Nanobody designs against Deinococcus MutT

The starting design is a 116-residue nanobody (VHH) that sits across a patch of strands, loops and short helices on MutT from Deinococcus. The structures are all computed, and each verdict on binding reflects how good the interface is predicted to be, with nothing measured.

Target sequence: MQRVRAILIEKDHVALIHREKMLEGAPVQYYVFPGGGIEAGETPEEGVRREILEELGLEIEVSSLFAELHGQSHEGFFVCKVRGGTFGTGQGPEFSGLGNGTYTPVWVPLSRLADLPVLPEAVKTRLLETHF

Starting design: QVQLVESGGGLVQPRGSLRLSCAASGFDLSNSLMSWYRQAPGKEREMVSTIFFLSGSTNYSDSVKGRFTISRDNAKNTVYLHMNSLKPEDTAVYYCNALSEDLFPWGQGTQVTVSS

Folding the sequences together gives this model.
């Protein structure tokens, strides 16, 4: 497993990263789950805790594996619970491997997910079919 | 090597039709938002249509709605743009784009010219 992402649900909202960027003069926006690459010597759980603290400013408890994807890299998505911190106070140097543009942590209502460009789509679809 | 290759452009008369293809190689589109953009001379590149490759859910710009149809073939890792009722203002280079978590490839484009 090379990359890890968090599924964080609070009061019928999921924590996502809203990306806005210009690609070849065209404005593009989409949403990704917070997370990133596992560092040398980390377990997957250690990696997701570190990434969420860096990106969101949150301390989390990792509960279970929600999904795995085998695309360009092996990526795990973990159900997490907030234990502390203040949302939006992250200070890591990178919010994802998605390049330039803006990175905005946001709480998105689960009722709106179907209509939003959330990636990867397989994880969005599974999340919409799951009760939390 | 990640690559998108557009094809199917050409010269067409007004009210004519074309089908564009965008074939992906070197990556799997199954979790991507696929898009067609176009760029006329002297203008910025603009969105034409999008499709979620997995679900097939689509969107269209107002300027093409009802005339253009986006579709995909999961087995061929390919997206199509069916263009009907073509107008001179549809003349542009058409580009395919994929949005994945870590990748944002563009194709080299295919020229569509609608004669006046």
């Amino acid at each position: 497993m090379q990359r890890v992402r968090a599924i964080l649900i609070e009061k019928d909202h999921v924590a996502l990263i809203h990306r806005e960027k210009m690609l070849e003069g065209a404005p593009v926006q989409y949403y990704v789950f917070p997370g990133g690459g596992i560092e040398a010597g980390e377990t997957p759980e250690e990696g997701v805790r570190r990434e969420i603290l860096e990106e969101l400013g949150l301390e989390i408890e990792v509960s279970s594996l929600f999904a795995e994807l085998h695309g360009q890299s092996h990526e795990g998505f973990f159900v997490c619970k907030v234990r502390g911190g203040t949302f939006g106070t992250g200070q890591g140097p990178e919010f994802s491997g998605l390049g330039n543009g803006t990175y905005t942590p946001v709480w998105v209502p689960l009722s709106r997910l179907a209509d939003l460009p959330v990636l990867p789509e397989a994880v969005k679809t599974r999340l919409l079919e799951t009760h939390f | 090597q990640v690559q998108l290759v557009e094809s199917g452009g050409g010269l067409v008369q007004p009210r004519g039709s074309l089908r564009l293809s965008c074939a992906a190689s070197g990556f799997d589109l199954s979790n991507s938002l696929m898009s067609w953009y176009r760029q006329a001379p002297g203008k910025e590149r603009e969105m034409v249509s999008t499709i979620f490759f997995l679900s097939g859910s689509t969107n269209y710009s107002d300027s093409v709605k009802g005339r253009f149809t986006i579709s995909r073939d999961n087995a061929k890792n390919t997206v199509y743009l069916h263009m009907n009722s073509l107008k001179p203002e549809d003349t542009a280079v058409y580009y395919c784009n994929a949005l994945s978590e870590d990748l944002f490839p563009w194709g080299q484009g295919t020229q569509v010219t609608v004669s006046s």

Numbering is sequential along each chain, with no antibody scheme applied. In CDR1, N31 lies against target P120. In CDR2, F52 covers target P117 and E121, while L54 and S55 hydrogen-bond to that glutamate. In CDR3, L99 meets target V28 and Y30, and E101 and D102 form salt bridges with target R5 and R3, respectively. Framework residues Y37, R45 and W106 rest on the target's L23 to A26 stretch. Every replacement is in the binder, and each design is built on and compared with the working design, the best so far.

1. F52G+E101Y ranks far worse, and the starting design stays. No reliable pose emerges, so the new contacts are unknown. Glycine removes the ring that covered target P117 and E121, while tyrosine gives up the salt bridge to target R5 and adds bulk. Either could be responsible.

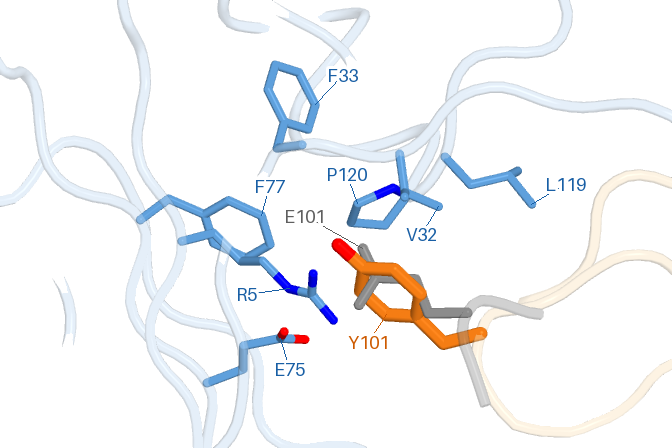
E101Y is shown near target R5, E75, L119 and P120, with the old side chain gray, the new one orange and target residues blue. Throughout, dashed lines are the polar contacts of just the one model drawn; the text follows the consensus of the predictions, so the two can differ.

2. F52L leaves the ranking about where it was and is not carried forward. Leucine reaches target P117 and E121 just as phenylalanine does, which suggests that this spot needs no aromatic ring.

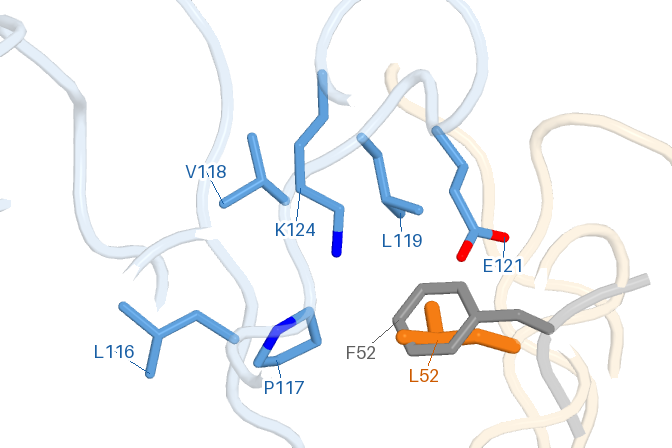
F52L is shown with target P117, L119 and E121.

3. With E101F the design ranks worse, and the glutamate stays. E101 pairs with target R5 and touches L119 and P120, although it also lies near the like charge of target E75. Phenylalanine removes that repulsion along with the salt bridge, and the pose becomes uncertain. A large ring may fit poorly among these charged side chains.

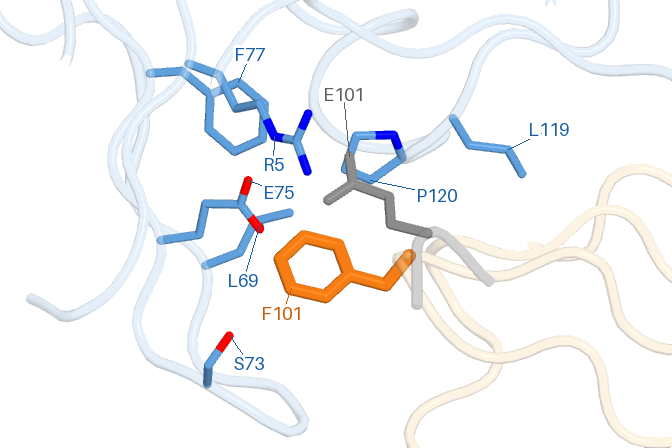
E101F is shown with target R5, E75, L119 and P120.

4. D28V+L99I ranks better and becomes the working design. Binder D28 had no stable contact, whereas valine lies against target G71 and Q72 and hydrogen-bonds to Q72 through its backbone. I99 keeps the leucine's contacts with target V28 and Y30 and adds L119. Binder L33 and F52 also reach target L119, and E101 now bonds to the Q72 backbone. Closer nonpolar packing is a plausible cause, but neither replacement can be credited alone.

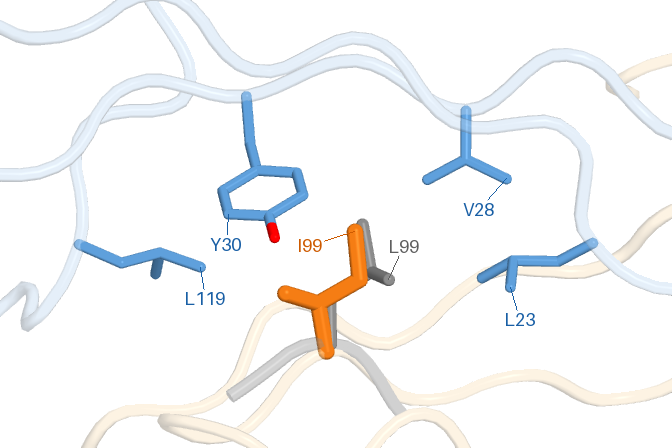
L99I is shown with target L23, V28, Y30 and L119.

5. F27Y+F52N+L54R ranks far worse and is dropped. F27 only grazed target Q72, but F52 covered P117, L119 and E121, and L54 lay against E121 and A122. Making both CDR2 residues polar may undo that packing, even though arginine could in principle pair with E121. Without a dependable pose, this remains a guess.

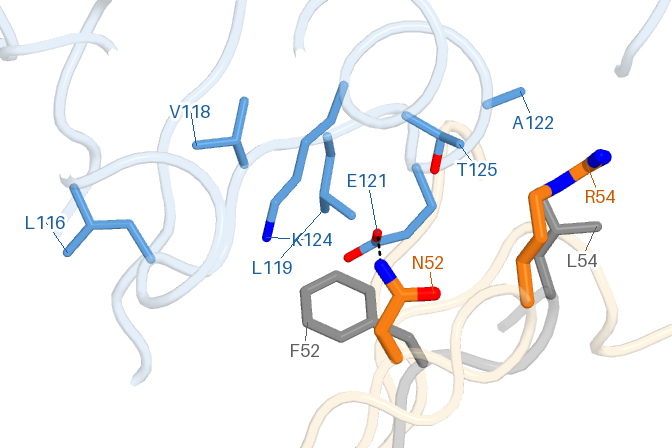
F52N and L54R are shown with target L119, E121 and A122.

6. S100T+E101K also ranks far worse, leaving the working design unchanged. S100 hydrogen-bonded to target Q72, and E101 to S73 and the Q72 backbone. Lysine might seem a match for target E75, but it would also bring positive charge near R5, while threonine adds a branch beside it. The complex cannot be placed with confidence, and the two effects cannot be separated.

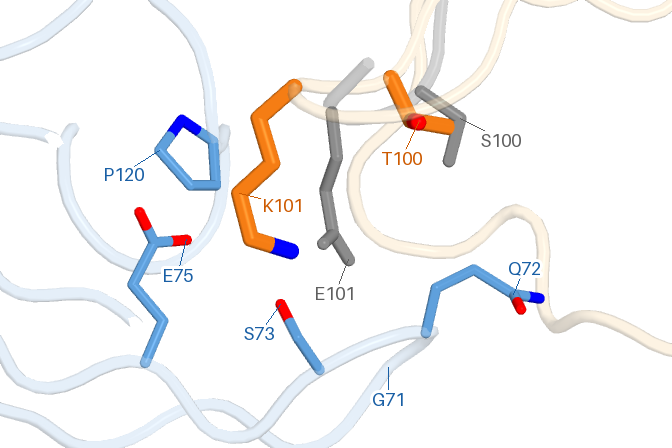
E101K and S100T are shown with target Q72, S73 and E75.

7. F52L, this time on the design carrying V28 and I99, ranks better and is kept. Leucine retains target P117 and E121 but gives up L119. Elsewhere, binder L33 gains P117 and Y37 bonds to the backbone of target P27. The smaller side chain may let the nanobody settle differently. Since it made no difference in design 2, its value appears to depend on the rest of the binder.

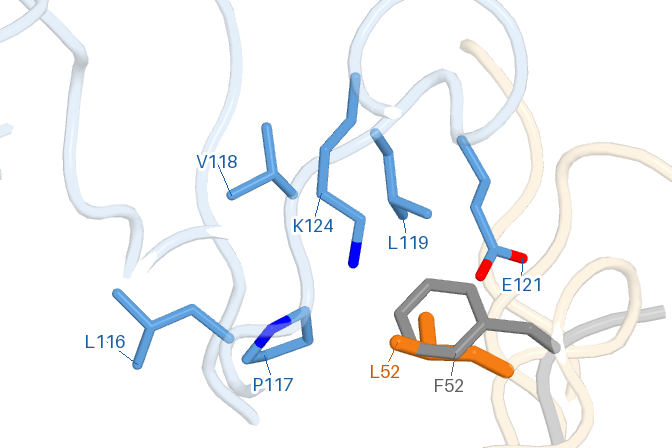
F52L is shown with target P117, V118, L119 and E121.

8. E101S lowers the ranking, so it is set aside. The glutamate lay along target G71 and Q72 and bonded to the Q72 backbone, whereas serine only brushes E75. Binder W106 also loses target A26. The likely cost is a weaker hold on the Q72 loop, with nothing to make up for it.

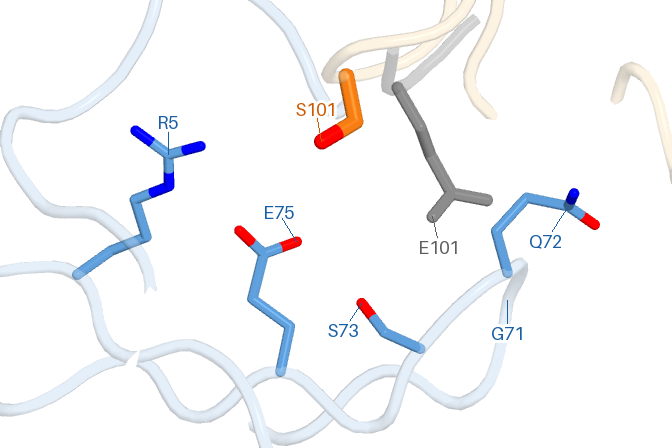
E101S is shown with target G71, Q72, S73 and E75.

9. S32F+E101S+D102Y ranks better, and all three are carried forward. D102 had only a slight contact with target R3. Tyrosine lies against R3, Q72, S73 and E75 and hydrogen-bonds to the backbone of Q72 and S73, a job suited to a broad ring with a polar tip. S101 makes only light contacts, and F32, like the serine before it, skims target L119. Binder V2 gains Q72, while L33, I99 and F104 lose target P117, L119 and L23, respectively. Because E101S alone ranked worse, the tyrosine plausibly takes over the hold on the loop, though F32 may contribute.

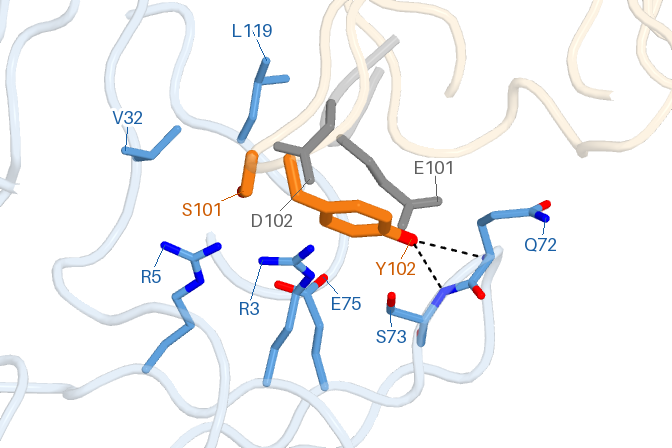
D102Y and E101S are shown with target R3, R5, Q72, S73 and E75.

10. F27D ranks about level with the working design and is not adopted. Phenylalanine just reached target Q72. Aspartate meets G71 and Q72 and bonds to the Q72 backbone, and binder Q1 gains a bond to Q72 too. The added contacts bring no predicted benefit, perhaps because they only replace bonds to water.

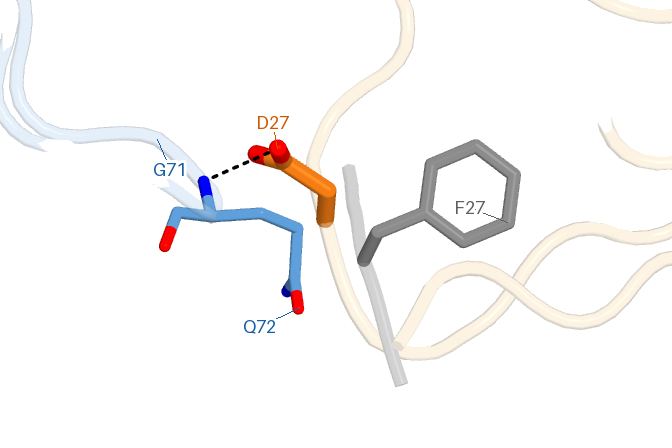
F27D is shown with target G71 and Q72.

11. L52F+L54I+Y102V falls far below the working design and is discarded. F52 and I54 keep the contacts of the leucines around target P117, E121 and A122, and I54 adds a backbone bond to E121. Valine, however, hardly reaches target R3 and loses the tyrosine's hold on Q72, S73 and E75. Binder F53 and F104 gain contacts, while N31 loses its bond to E121. Position 102 is the likeliest cause, although it is not isolated.

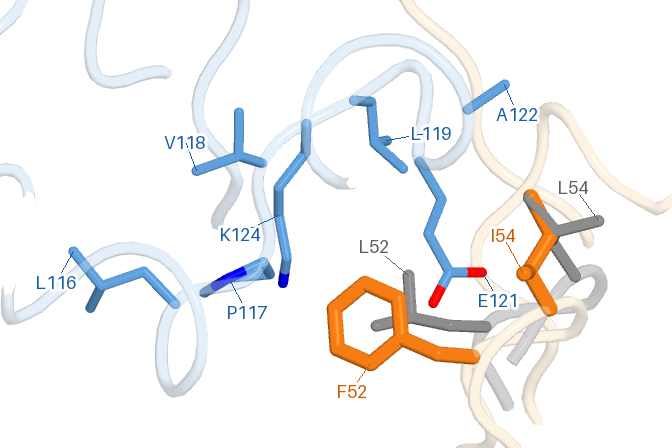
L52F and L54I are shown with target P117, E121 and A122.

12. L52F+Y102Q ranks far worse too, and the working design stands. F52 adds target L119, and binder I99 and F104 gain L119 and Y30, respectively. Glutamine still touches target R3 and bonds to S73, but loses Q72 and E75, and binder V2 loses Q72 as well. A flexible polar chain seems a poor substitute for the ring, though the return to F52 may share the blame.

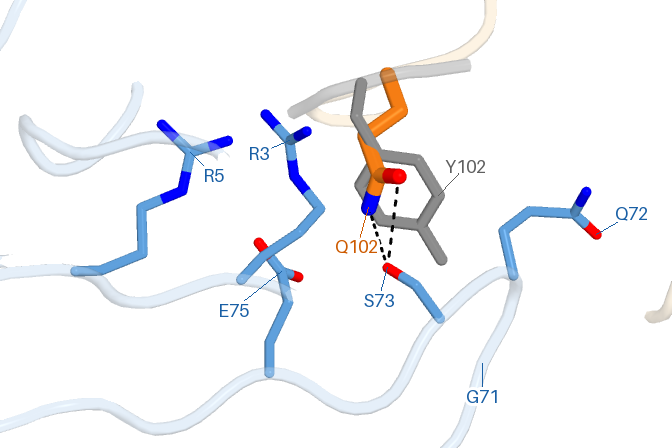
Y102Q is shown with target R3, Q72, S73 and E75.

13. For Y102D+F104E the ranking is worse, and neither is kept. D102 forms a salt bridge with target R3 and bonds to S73, but loses Q72 and sits near the negative E75. F104 had only skimmed target K21 and Y30, whereas glutamate pairs with K21, touches L23 and bonds to Y30. The new charge pairs apparently do not repay the loss of the tyrosine.

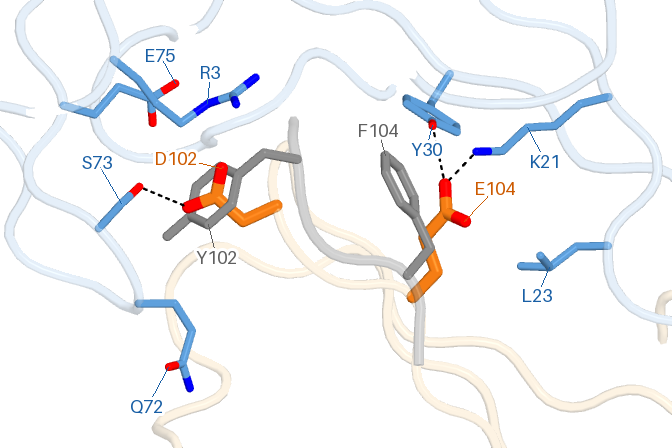
Y102D and F104E are shown with target R3, K21, Y30, S73 and E75.

14. N31Y+I99Y+L103Y ranks far worse and goes no further. N31 rested on target P120 and bonded to the backbone of E121 and A122, I99 lay against target V28 and Y30, and L103 against Q72. Larger rings could crowd these sites, but the pose is too uncertain to show which, if any, does.

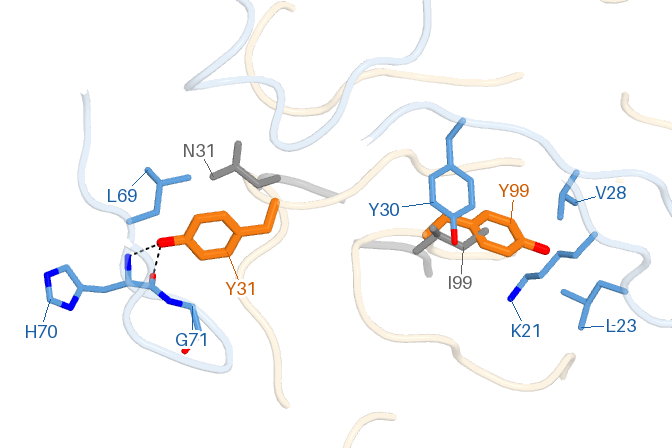
N31Y and I99Y are shown with target V28, Y30, L69 and G71.

15. S100N improves the ranking and joins the working design. Serine lightly touched target Y30 and L119, and asparagine brushes only L119. The contacts do not explain the gain, and an effect on the shape of CDR3 is only a possibility.

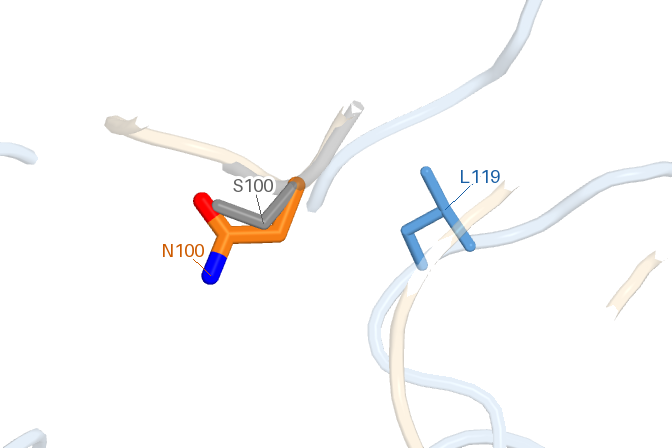
S100N is shown with target L119.

16. Y102D+F104D ranks far worse and is left behind. D102 pairs with target R3 but loses Q72, S73 and E75, and binder V2 and F27 also come away from Q72. Where F104 lay against target K21, aspartate forms a salt bridge with it and touches L23 and L98. As in design 13, matching the target's positive charges seems not to offset letting go of the Q72 loop.

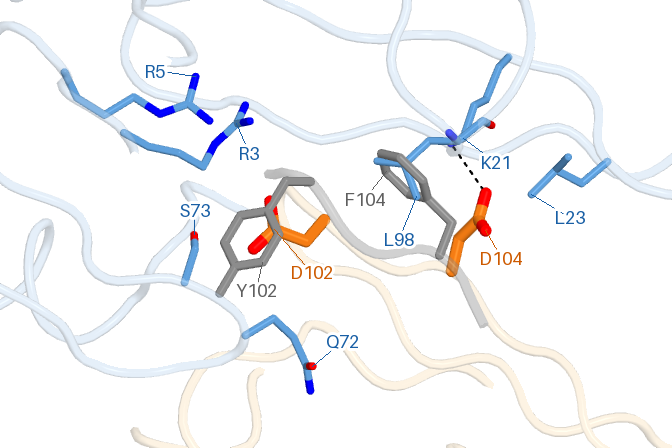
Y102D and F104D are shown with target R3, K21, L23, Q72 and S73.

17. V28D+S57K ranks better and becomes the working design. Binder V28 no longer has a stable target contact, and the restored aspartate has none either. S57 also had none, while lysine just reaches target A114 and D115. Attraction to D115 may help, as may a polar residue at position 28, but the contacts are too slight to settle it.

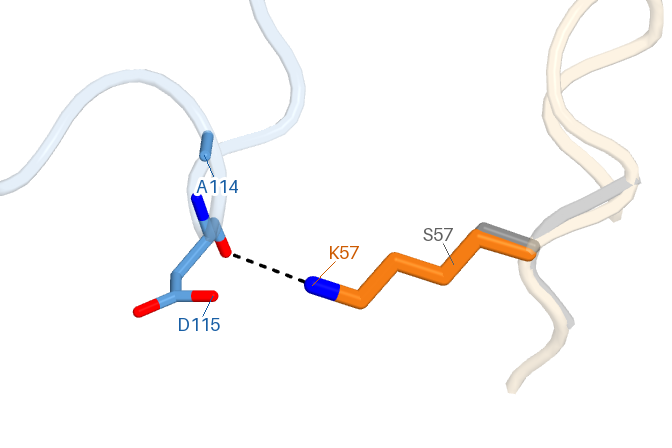
S57K is shown with target A114 and D115.

Design 17 is the best overall. It ranks far better than the start and has a confidently predicted interface. It carries S32F+F52L+S57K+L99I+S100N+E101S+D102Y, with position 28 back to aspartate.

Final design: QVQLVESGGGLVQPRGSLRLSCAASGFDLSNFLMSWYRQAPGKEREMVSTILFLSGKTNYSDSVKGRFTISRDNAKNTVYLHMNSLKPEDTAVYYCNAINSYLFPWGQGTQVTVSS

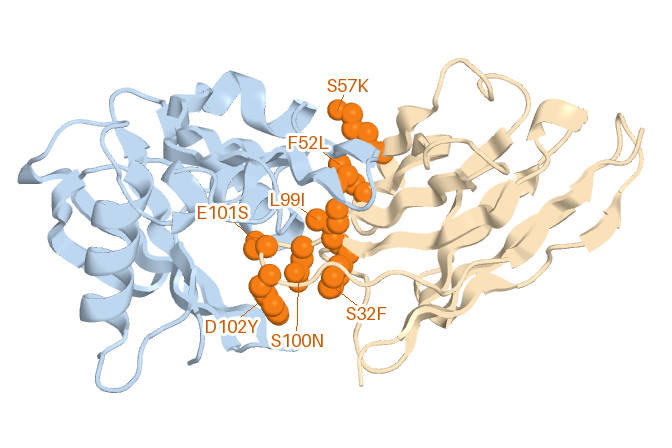
The whole final complex is shown with the target pale blue, the binder pale orange and the side chains that differ from the start as orange spheres.

The predictions favor a binder that holds the target's Q72 loop and its P117 to A122 stretch together. At the loop they favor tyrosine at binder position 102, spanning target R3, Q72, S73 and E75, with V2, F27 and L103 also against Q72. Beside the tyrosine, a small S101 fits, touching target V32 and bonding to R19 through its backbone. Along the other stretch, they favor leucine at binder position 52 over target P117 and E121, with L54 and S55 bonding to E121 and N31 to the target backbone.

Nonpolar binder residues L33 and I99 cover target Y30, along with L119 and V28, respectively, while F104 meets target K21 and the framework rests on L23, E24 and A26. N100 is favored for unclear reasons, and F32 and K57 only as parts of combinations.

The predictions disfavor designs with aromatic residues or lysine at 101, glycine or asparagine at 52, or valine, glutamine or aspartate in place of Y102, though most of these were tried only alongside other replacements. Above all, they argue against trading the tyrosine's broad contact for salt bridges to target R3 and K21.